Side-chain swaps in a minibinder against a DUF2293 protein

A phenylalanine stands out on one helix of the target, its ring met by side chains from separate helices of the binder. The target is a DUF2293 domain-containing protein from Hyphomicrobiales, and the binder is a 94-residue minibinder. Every verdict on binding here comes from a computed assessment of a modelled structure, and nothing is measured.

Target sequence: MNTGRIGRPDGAPIIATTKFAVDDVRCHIRHHHPGCPEFAVDFFSAAVTDRAWQRCTLGTAVGIVMQVFLRHHMTEYDQLLLIGIEREEARRRVQPRINAMLATWRKPPVARDV

Starting binder: MSLAKKIVNIFADNSDENAYHKKKAFKIFLDIVKKNGDMEFLQEALAFLLKKFAKPKDEAVKQEFLSLSSEEKSEVIKELSENADEIIEFLKKN

Computed backbone of the complex, before any changes:
């Protein structure tokens, strides 16, 4: 007789869905983006935890949320689409600016004298 | 009122459906201003935000910034940098 009732059901799903815990998301952001300010950690964490994810690691979900926000709100991406640039090309043109912004969060905050 | 304060008012304005996202974007910009010393990058970033989010009523403020010399734009960026924490807190409450 099998006494373990908490095991996986037979025929485990082909595709797993995940709803990430907010503390796991915050920890992930702080670890991988240590310069990210707390208001942004809260904002991105809420955006990640507000949905269920399919076929997606926590790191991928965080990356998608950050990339989408920066692309639409902090680059000329929508303006490029408006003038008829193809979506893949528009994404490629704005990616360097997105990368520069994310780079400011790769290191802990440091005061710089100029 | 300084041009920097006029710019903050654009991003603090709650009168459109983009208000939530433009405040988040501007707060992220203010954080970057505190950390990045590349003045050309910062000036270009602010110019992009103004072009993205300024409404027709804000056109005069947007054009005032865009027409400034690099040195004058740097003074605007410095004022934003010096007040960034206060502005971020203001935007959180509004």
């Amino acid at each position: 007789m099998n006494t373990g009732r908490i095991g996986r059901p037979d025929g485990a799903p082909i595709i797993a869905t995940t709803k990430f815990a907010v503390d796991d998301v915050r920890c992930h952001i702080r670890h991988h983006h240590p310069g990210c300010p707390e208001f942004a950690v809260d904002f991105f964490s809420a955006a990640v935890t507000d949905r269920a994810w399919q076929r997606c690691t926590l790191g991928t979900a965080v990356g998608i949320v950050m990339q989408v926000f920066l692309r639409h709100h902090m680059t000329e991406y929508d303006q490029l689409l408006l003038i008829g640039i193809e979506r893949e090309e528009a994404r490629r043109r704005v990616q360097p600016r997105i990368n520069a912004m994310l780079a400011t969060w790769r290191k802990p905050p440091v005061a710089r004298d100029v | 009122m300084s041009l920097a304060k006029k710019i903050v008012n654009i991003f603090a304005d709650n009168s459109d459906e983009n208000a939530y996202h433009k405040k988040k974007a501007f707060k992220i910009f203010l954080d970057i201003v505190k950390k990045n010393g590349d003045m050309e990058f910062l000036q270009e970033a602010l110019a992009f935000l103004l072009k993205k989010f300024a409404k027709p009523k804000d056109e005069a403020v947007k054009q005032e910034f865009l027409s400034l010399s690099s040195e004058e734009k740097s003074e605007v960026i410095k004022e934003l940098s010096e007040n960034a924490d206060e502005i971020i807190e203001f935007l959180k409450k509004n």

That ring is target Phe39, which touches binder Lys27 in helix 2 and Ile88 and Lys92 in helix 5. Helix 2 also covers nonpolar target residues, including Phe43, Phe69 and Met74, while binder helix 3 meets a more polar stretch around target His73, Glu76 and Arg97. All swaps are in the binder, and each variant is built on, and compared with, the best design so far.

What does p.Lys27Arg/p.Lys92Gln do to the starting design?

Prediction: It is predicted to bind far worse. Both lysines rest against target Phe39 beforehand, but the variant cannot be placed reliably on the target. There are no new contacts to interpret, and neither swap can be singled out. Both lysines stay.

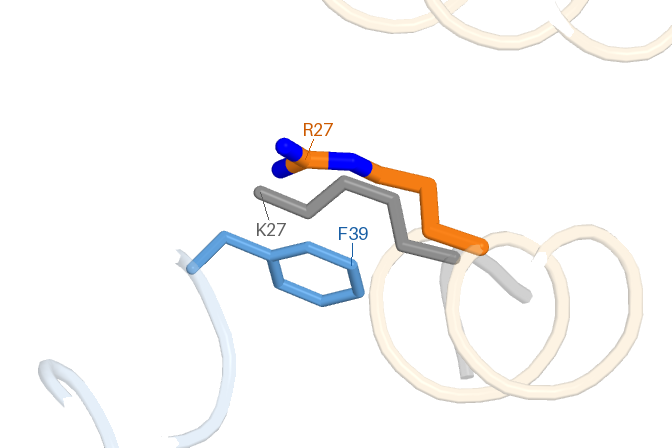
Binder p.Lys27Arg beside target Phe39, with the old side chain gray, the new one orange and target residues blue. Dashes in these pictures mark polar contacts in a single prediction; the discussion ignores those that don't recur across predictions.

How does p.Asp31Asn/p.Phe48Arg fare?

Prediction: Modelled binding is much worse. In helix 2, Asp31 touches target Pro37 and hydrogen-bonds to Trp105, while Phe48 in helix 3 lies against target Glu76. With the acid neutralized and the ring replaced by a positive side chain, no dependable complex emerges. Either swap could be responsible, and both are dropped.

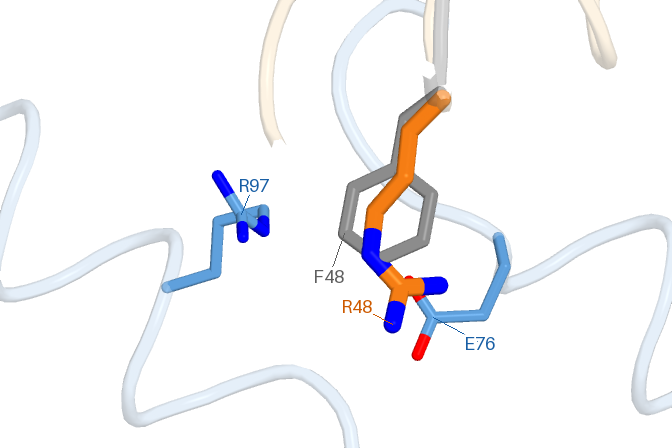
Binder p.Phe48Arg near target Glu76 and Arg97, with the variant overlaid on the earlier design's pose.

What follows from p.Ala45Glu in helix 3?

Prediction: The variant is predicted to bind far better. Alanine has no consistent contact with the target, whereas glutamate forms a salt bridge with target Arg97 and leans on Met101. A longer, flexible side chain probably reaches surface that a methyl group cannot, and its negative charge complements the arginine. This becomes the best design so far.

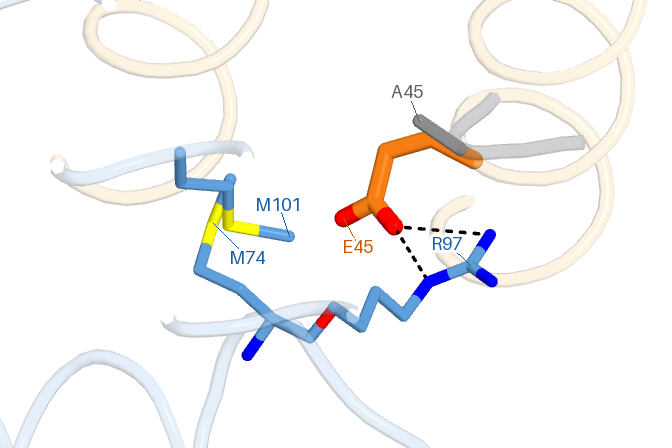
Binder p.Ala45Glu with target Met74, Arg97 and Met101.

One helical turn along, what is the effect of p.Phe48Asp?

Prediction: This swap is predicted to weaken binding. Phenylalanine covers target Met74, Thr75 and Glu76. Aspartate pairs with target Arg97 but sits near the negative Glu76, and binder Phe41 and Glu45 lose touch with target Met101. Repulsion and lost packing seem to outweigh the new salt bridge, so Phe48 stays.

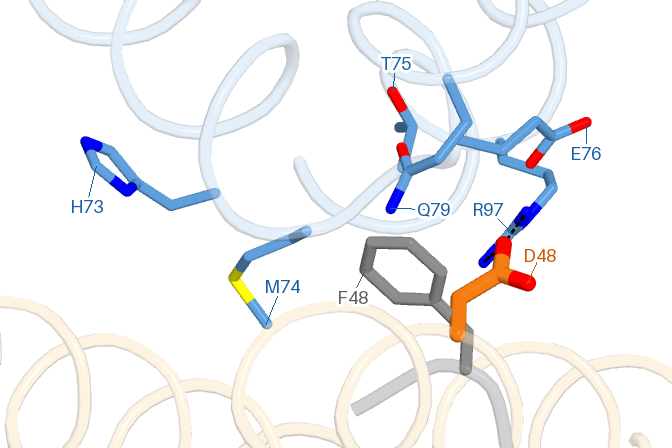
Binder p.Phe48Asp with target Met74, Thr75, Glu76 and Arg97.

How does helix 3 respond to p.Leu49Tyr?

Prediction: Binding is expected to be far worse. Leucine only grazes target His73 and Met74, and the tyrosine variant has no trustworthy placement. The larger, polar-tipped ring may crowd the interface or disturb the binder's own packing. Leucine is kept.

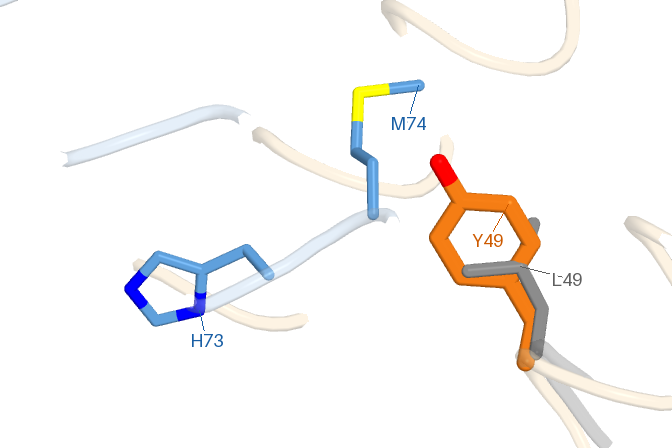
Binder p.Leu49Tyr beside target His73 and Met74.

What happens with p.Phe29Lys in helix 2?

Prediction: The design is predicted to bind much worse. Phe29 hardly reaches target Met74, yet with lysine there is no reliable bound arrangement. So slight a contact does not explain the loss. The ring may instead support the binder's core, where a charge would be costly, and it is retained.

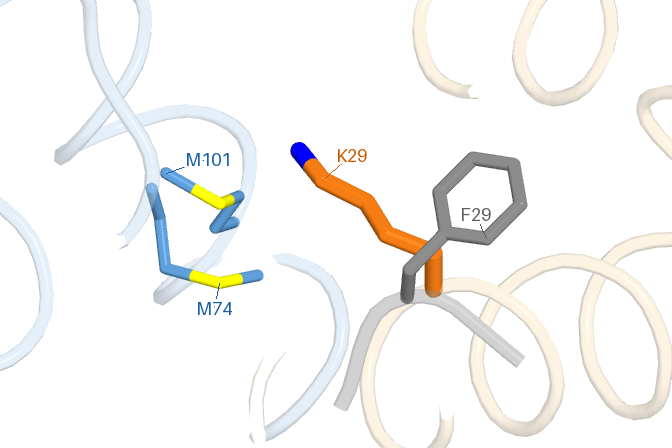
Binder p.Phe29Lys with target Met74 and Met101.

How does p.Phe48Ile compare with the best design so far?

Prediction: It is predicted to bind better. Isoleucine keeps the ring's contacts with target Thr75 and Glu76 and trades Met74 for Arg97. Binder Leu49 now meets target Met74 and binder Glu44 forms a salt bridge with target Arg97, although binder Glu45 leaves target Met101. A compact nonpolar side chain may let helix 3 settle more closely. Ile48 is carried forward with Glu45.

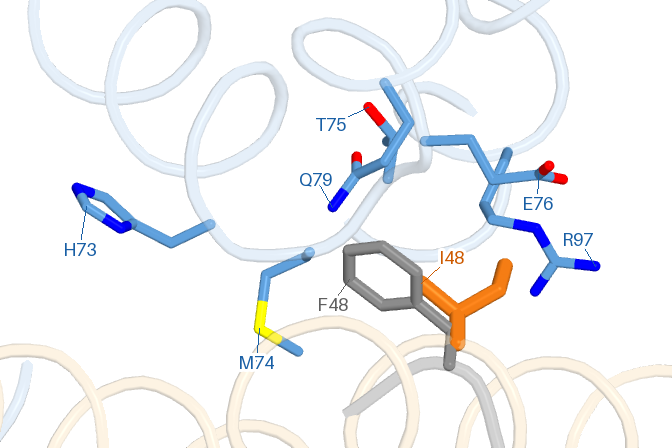
Binder p.Phe48Ile with target Met74, Thr75, Glu76 and Arg97.

What comes of p.Tyr20Glu/p.Lys24Met, both in helix 2?

Prediction: Together they improve predicted binding. In this background, neither tyrosine nor glutamate at position 20 holds a steady target contact. Lys24 lies against target Phe43 and Phe69, and methionine adds Phe39, plausibly because an uncharged, flexible chain suits these rings. Binder His21 gains a hydrogen bond to target His73, while binder Asp31 loses its bond to target Trp105. Neither swap is tested alone, so the credit belongs to the pair, and both are carried forward.

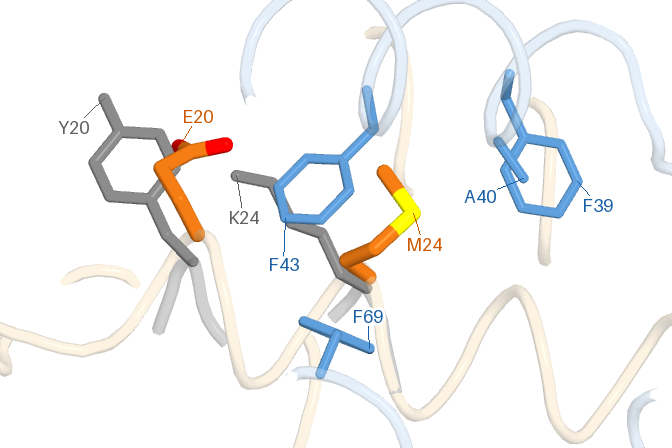
Binder p.Tyr20Glu/p.Lys24Met with target Phe39, Phe43 and Phe69.

Does p.Lys34Arg in helix 2 alter binding?

Prediction: The variant is predicted to bind about the same. Either side chain puts a positive charge near target Arg112, so any repulsion presumably persists. Lys34 stays.

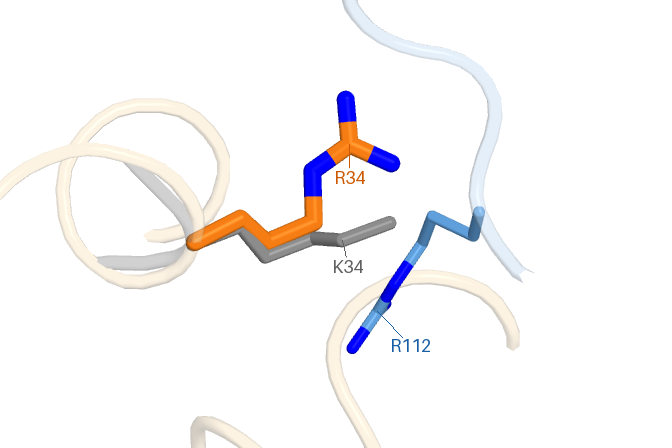
Binder p.Lys34Arg beside target Arg112.

Where does p.Lys52Thr/p.Ile88Phe leave the design?

Prediction: Computed binding is essentially unchanged. Lys52 in helix 3 hydrogen-bonds to the backbone of target His72 and touches His73, whereas the shorter threonine only skims them. In helix 5, phenylalanine meets target Phe39 as isoleucine does. New packing of binder Ala25 and Phe53, on target Phe69 and His73 respectively, may offset the lost bond. The pair is not adopted.

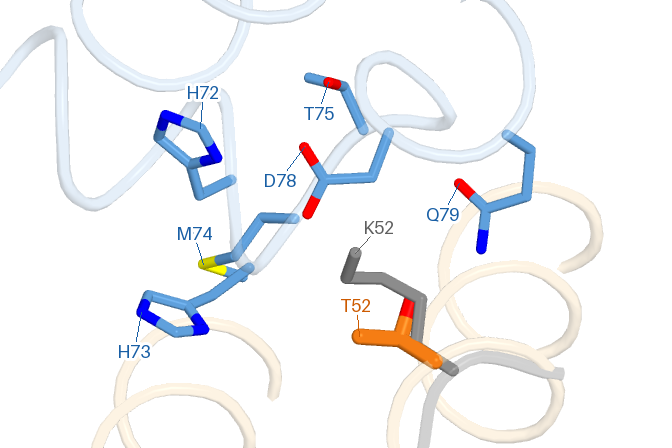
Binder p.Lys52Thr with target His72, His73, Thr75 and Gln79.

What is the result of p.Phe41Val/p.Ile48Gln in helix 3?

Prediction: This variant is predicted to bind worse. Phe41 rests on target Arg97 and Ala100, but valine makes no lasting contact. Glutamine gives up isoleucine's packing and merely brushes target Glu76 and Gln79. Losing nonpolar cover around target Arg97 is a likely cause, though each swap's share is unknown. Phe41 and Ile48 remain.

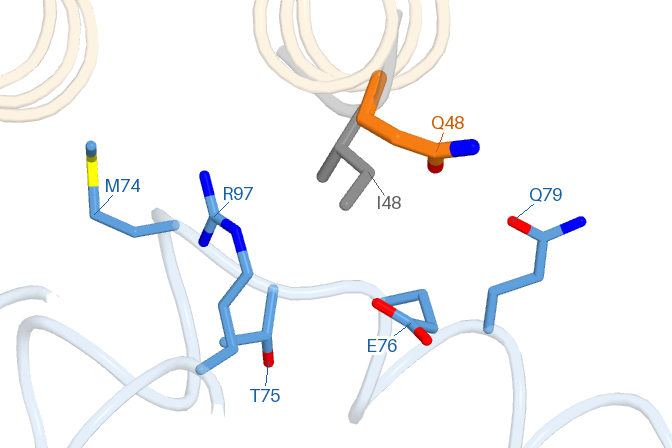
Binder p.Ile48Gln with target Thr75, Glu76, Gln79 and Arg97.

How does the design take p.Asp31Met?

Prediction: It is expected to bind about as well as before. Methionine keeps aspartate's contact with target Pro37 and extends to Phe39, and binder Lys35 gains a hydrogen bond to the backbone of target Thr104. The contacts do not explain why these additions bring no benefit. Asp31 stays.

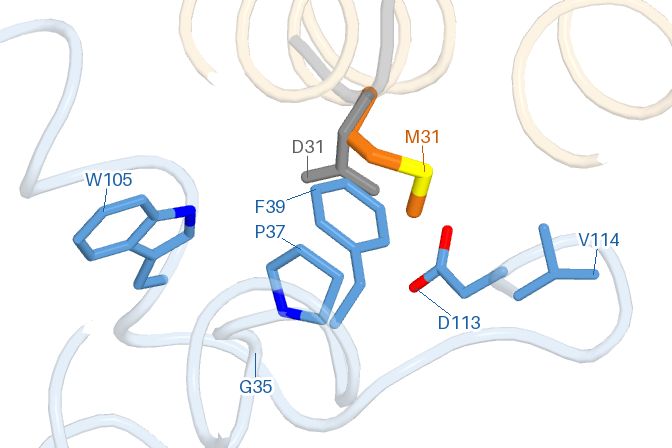
Binder p.Asp31Met with target Pro37, Phe39 and Trp105.

What does p.Glu45Tyr do?

Prediction: Modelled binding gets worse. Glutamate touches target Met74 and pairs with Arg97. Tyrosine lies against both and also Met101, but the salt bridge disappears and binder Leu49 loses its contact with target Met74. A bulky, rigid ring may fit here less well than a flexible chain. Glu45 is retained.

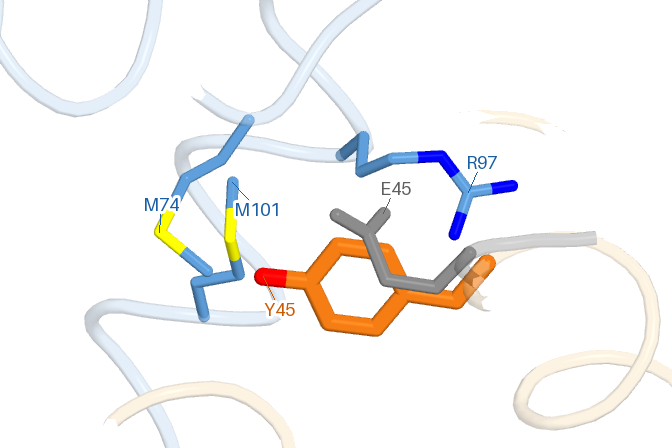
Binder p.Glu45Tyr with target Met74, Arg97 and Met101.

Does p.Ile28Leu in helix 2 make a difference?

Prediction: Little changes in predicted binding. Both isomers touch target Phe69, but leucine reaches Phe39 in place of Met74, apparently exchanging one nonpolar contact for a comparable one. The design keeps Ile28.

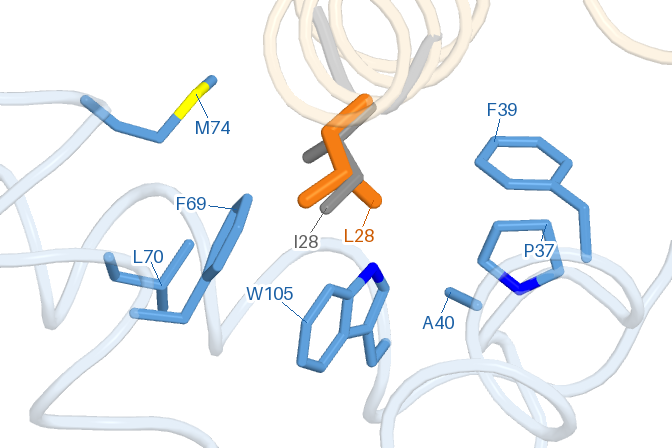
Binder p.Ile28Leu with target Phe39, Phe69 and Met74.

How does p.His21Lys/p.Asp31Gly in helix 2 turn out?

Prediction: The variant is predicted to bind much as before. His21 touches target Phe43 and Phe69 and hydrogen-bonds to His73, whereas lysine only rests against His73. Glycine gives up the contact with target Pro37. These interactions may be dispensable, or offset by gains such as a hydrogen bond from binder Lys35 to the backbone of target Thr104. Neither swap is kept.

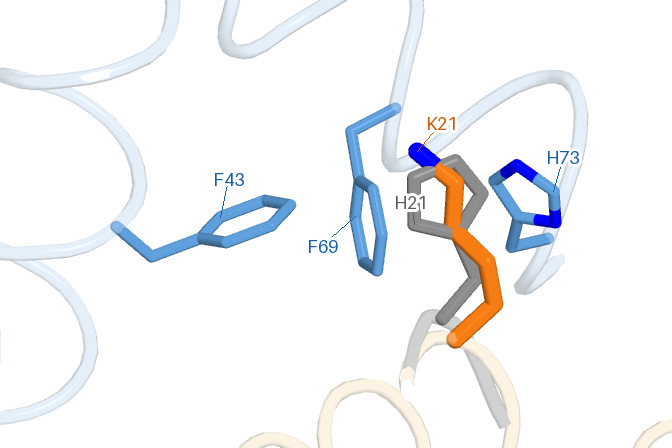
Binder p.His21Lys with target Phe43, Phe69 and His73.

What is the effect of p.Glu45Met/p.Asp85Leu?

Prediction: Predicted binding holds about level. Glu45 loses its salt bridge to target Arg97, and Asp85 in helix 5 loses its own to target Arg112. Methionine settles against target Met101, leucine scarcely reaches target Val114, and binder Asp31 regains its hydrogen bond to target Trp105. Flexible packing may substitute for charge pairing at position 45, though the second swap clouds that reading. Both acids stay.

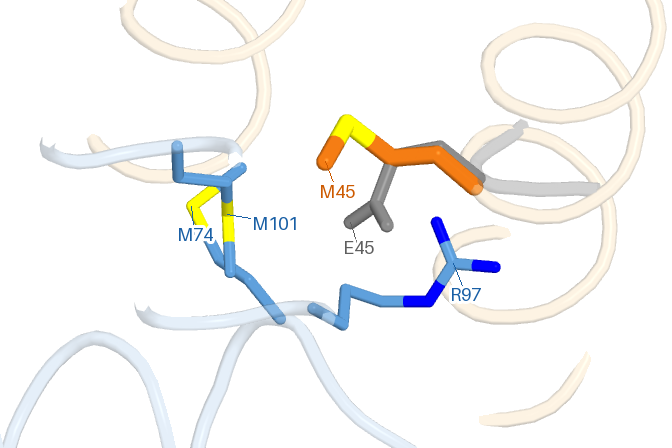
Binder p.Glu45Met with target Met74, Arg97 and Met101.

How does p.Met24Val/p.Phe53Asn compare?

Prediction: It is predicted to bind about equally well. Valine keeps methionine's contacts with target Phe43 and Phe69 but not Phe39, which binder Ile28 picks up. In helix 3, Phe53 only grazes target His73, so asparagine probably sacrifices little by losing touch. The pair is not carried forward.

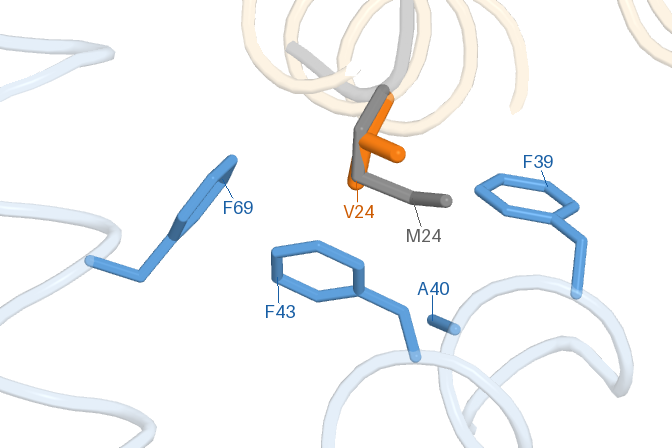
Binder p.Met24Val with target Phe39, Phe43 and Phe69.

The best design overall is p.Tyr20Glu/p.Lys24Met/p.Ala45Glu/p.Phe48Ile. It is predicted to bind far better than the start, and its interface is modelled with confidence.

Final binder: MSLAKKIVNIFADNSDENAEHKKMAFKIFLDIVKKNGDMEFLQEELAILLKKFAKPKDEAVKQEFLSLSSEEKSEVIKELSENADEIIEFLKKN

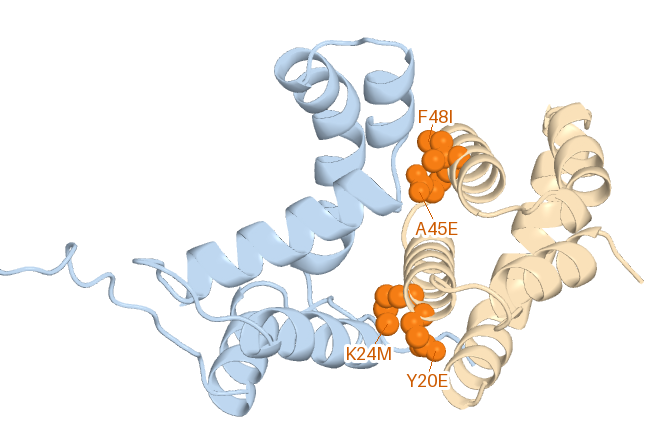
The whole final complex, with the target pale blue, the binder pale orange and side chains that differ from the start as orange spheres.

Against this target, the predictions favor nonpolar side chains at binder positions 24 and 28, facing target Phe39, Phe43, Phe69 and Met74. Methionine and isoleucine serve there, and leucine at 28 or, within a paired swap, valine at 24 does about as well. Around target Arg97, they favor a long, flexible side chain at binder position 45: glutamate outperforms alanine and tyrosine, while methionine holds level in a paired swap. Position 48 does best with compact, nonpolar isoleucine, and the ring at 41 seems worth keeping, though it is never changed alone.

Binder positions 21, 31, 34, 52, 53, 85 and 88 each accept some change without predicted gain, so an extra contact is no guarantee of improvement. The predictions disfavor an acid at position 48 beside target Glu76, tyrosine at 45 or 49, and lysine in place of binder Phe29. They also count against the pairs p.Lys27Arg/p.Lys92Gln, p.Asp31Asn/p.Phe48Arg and p.Phe41Val/p.Ile48Gln.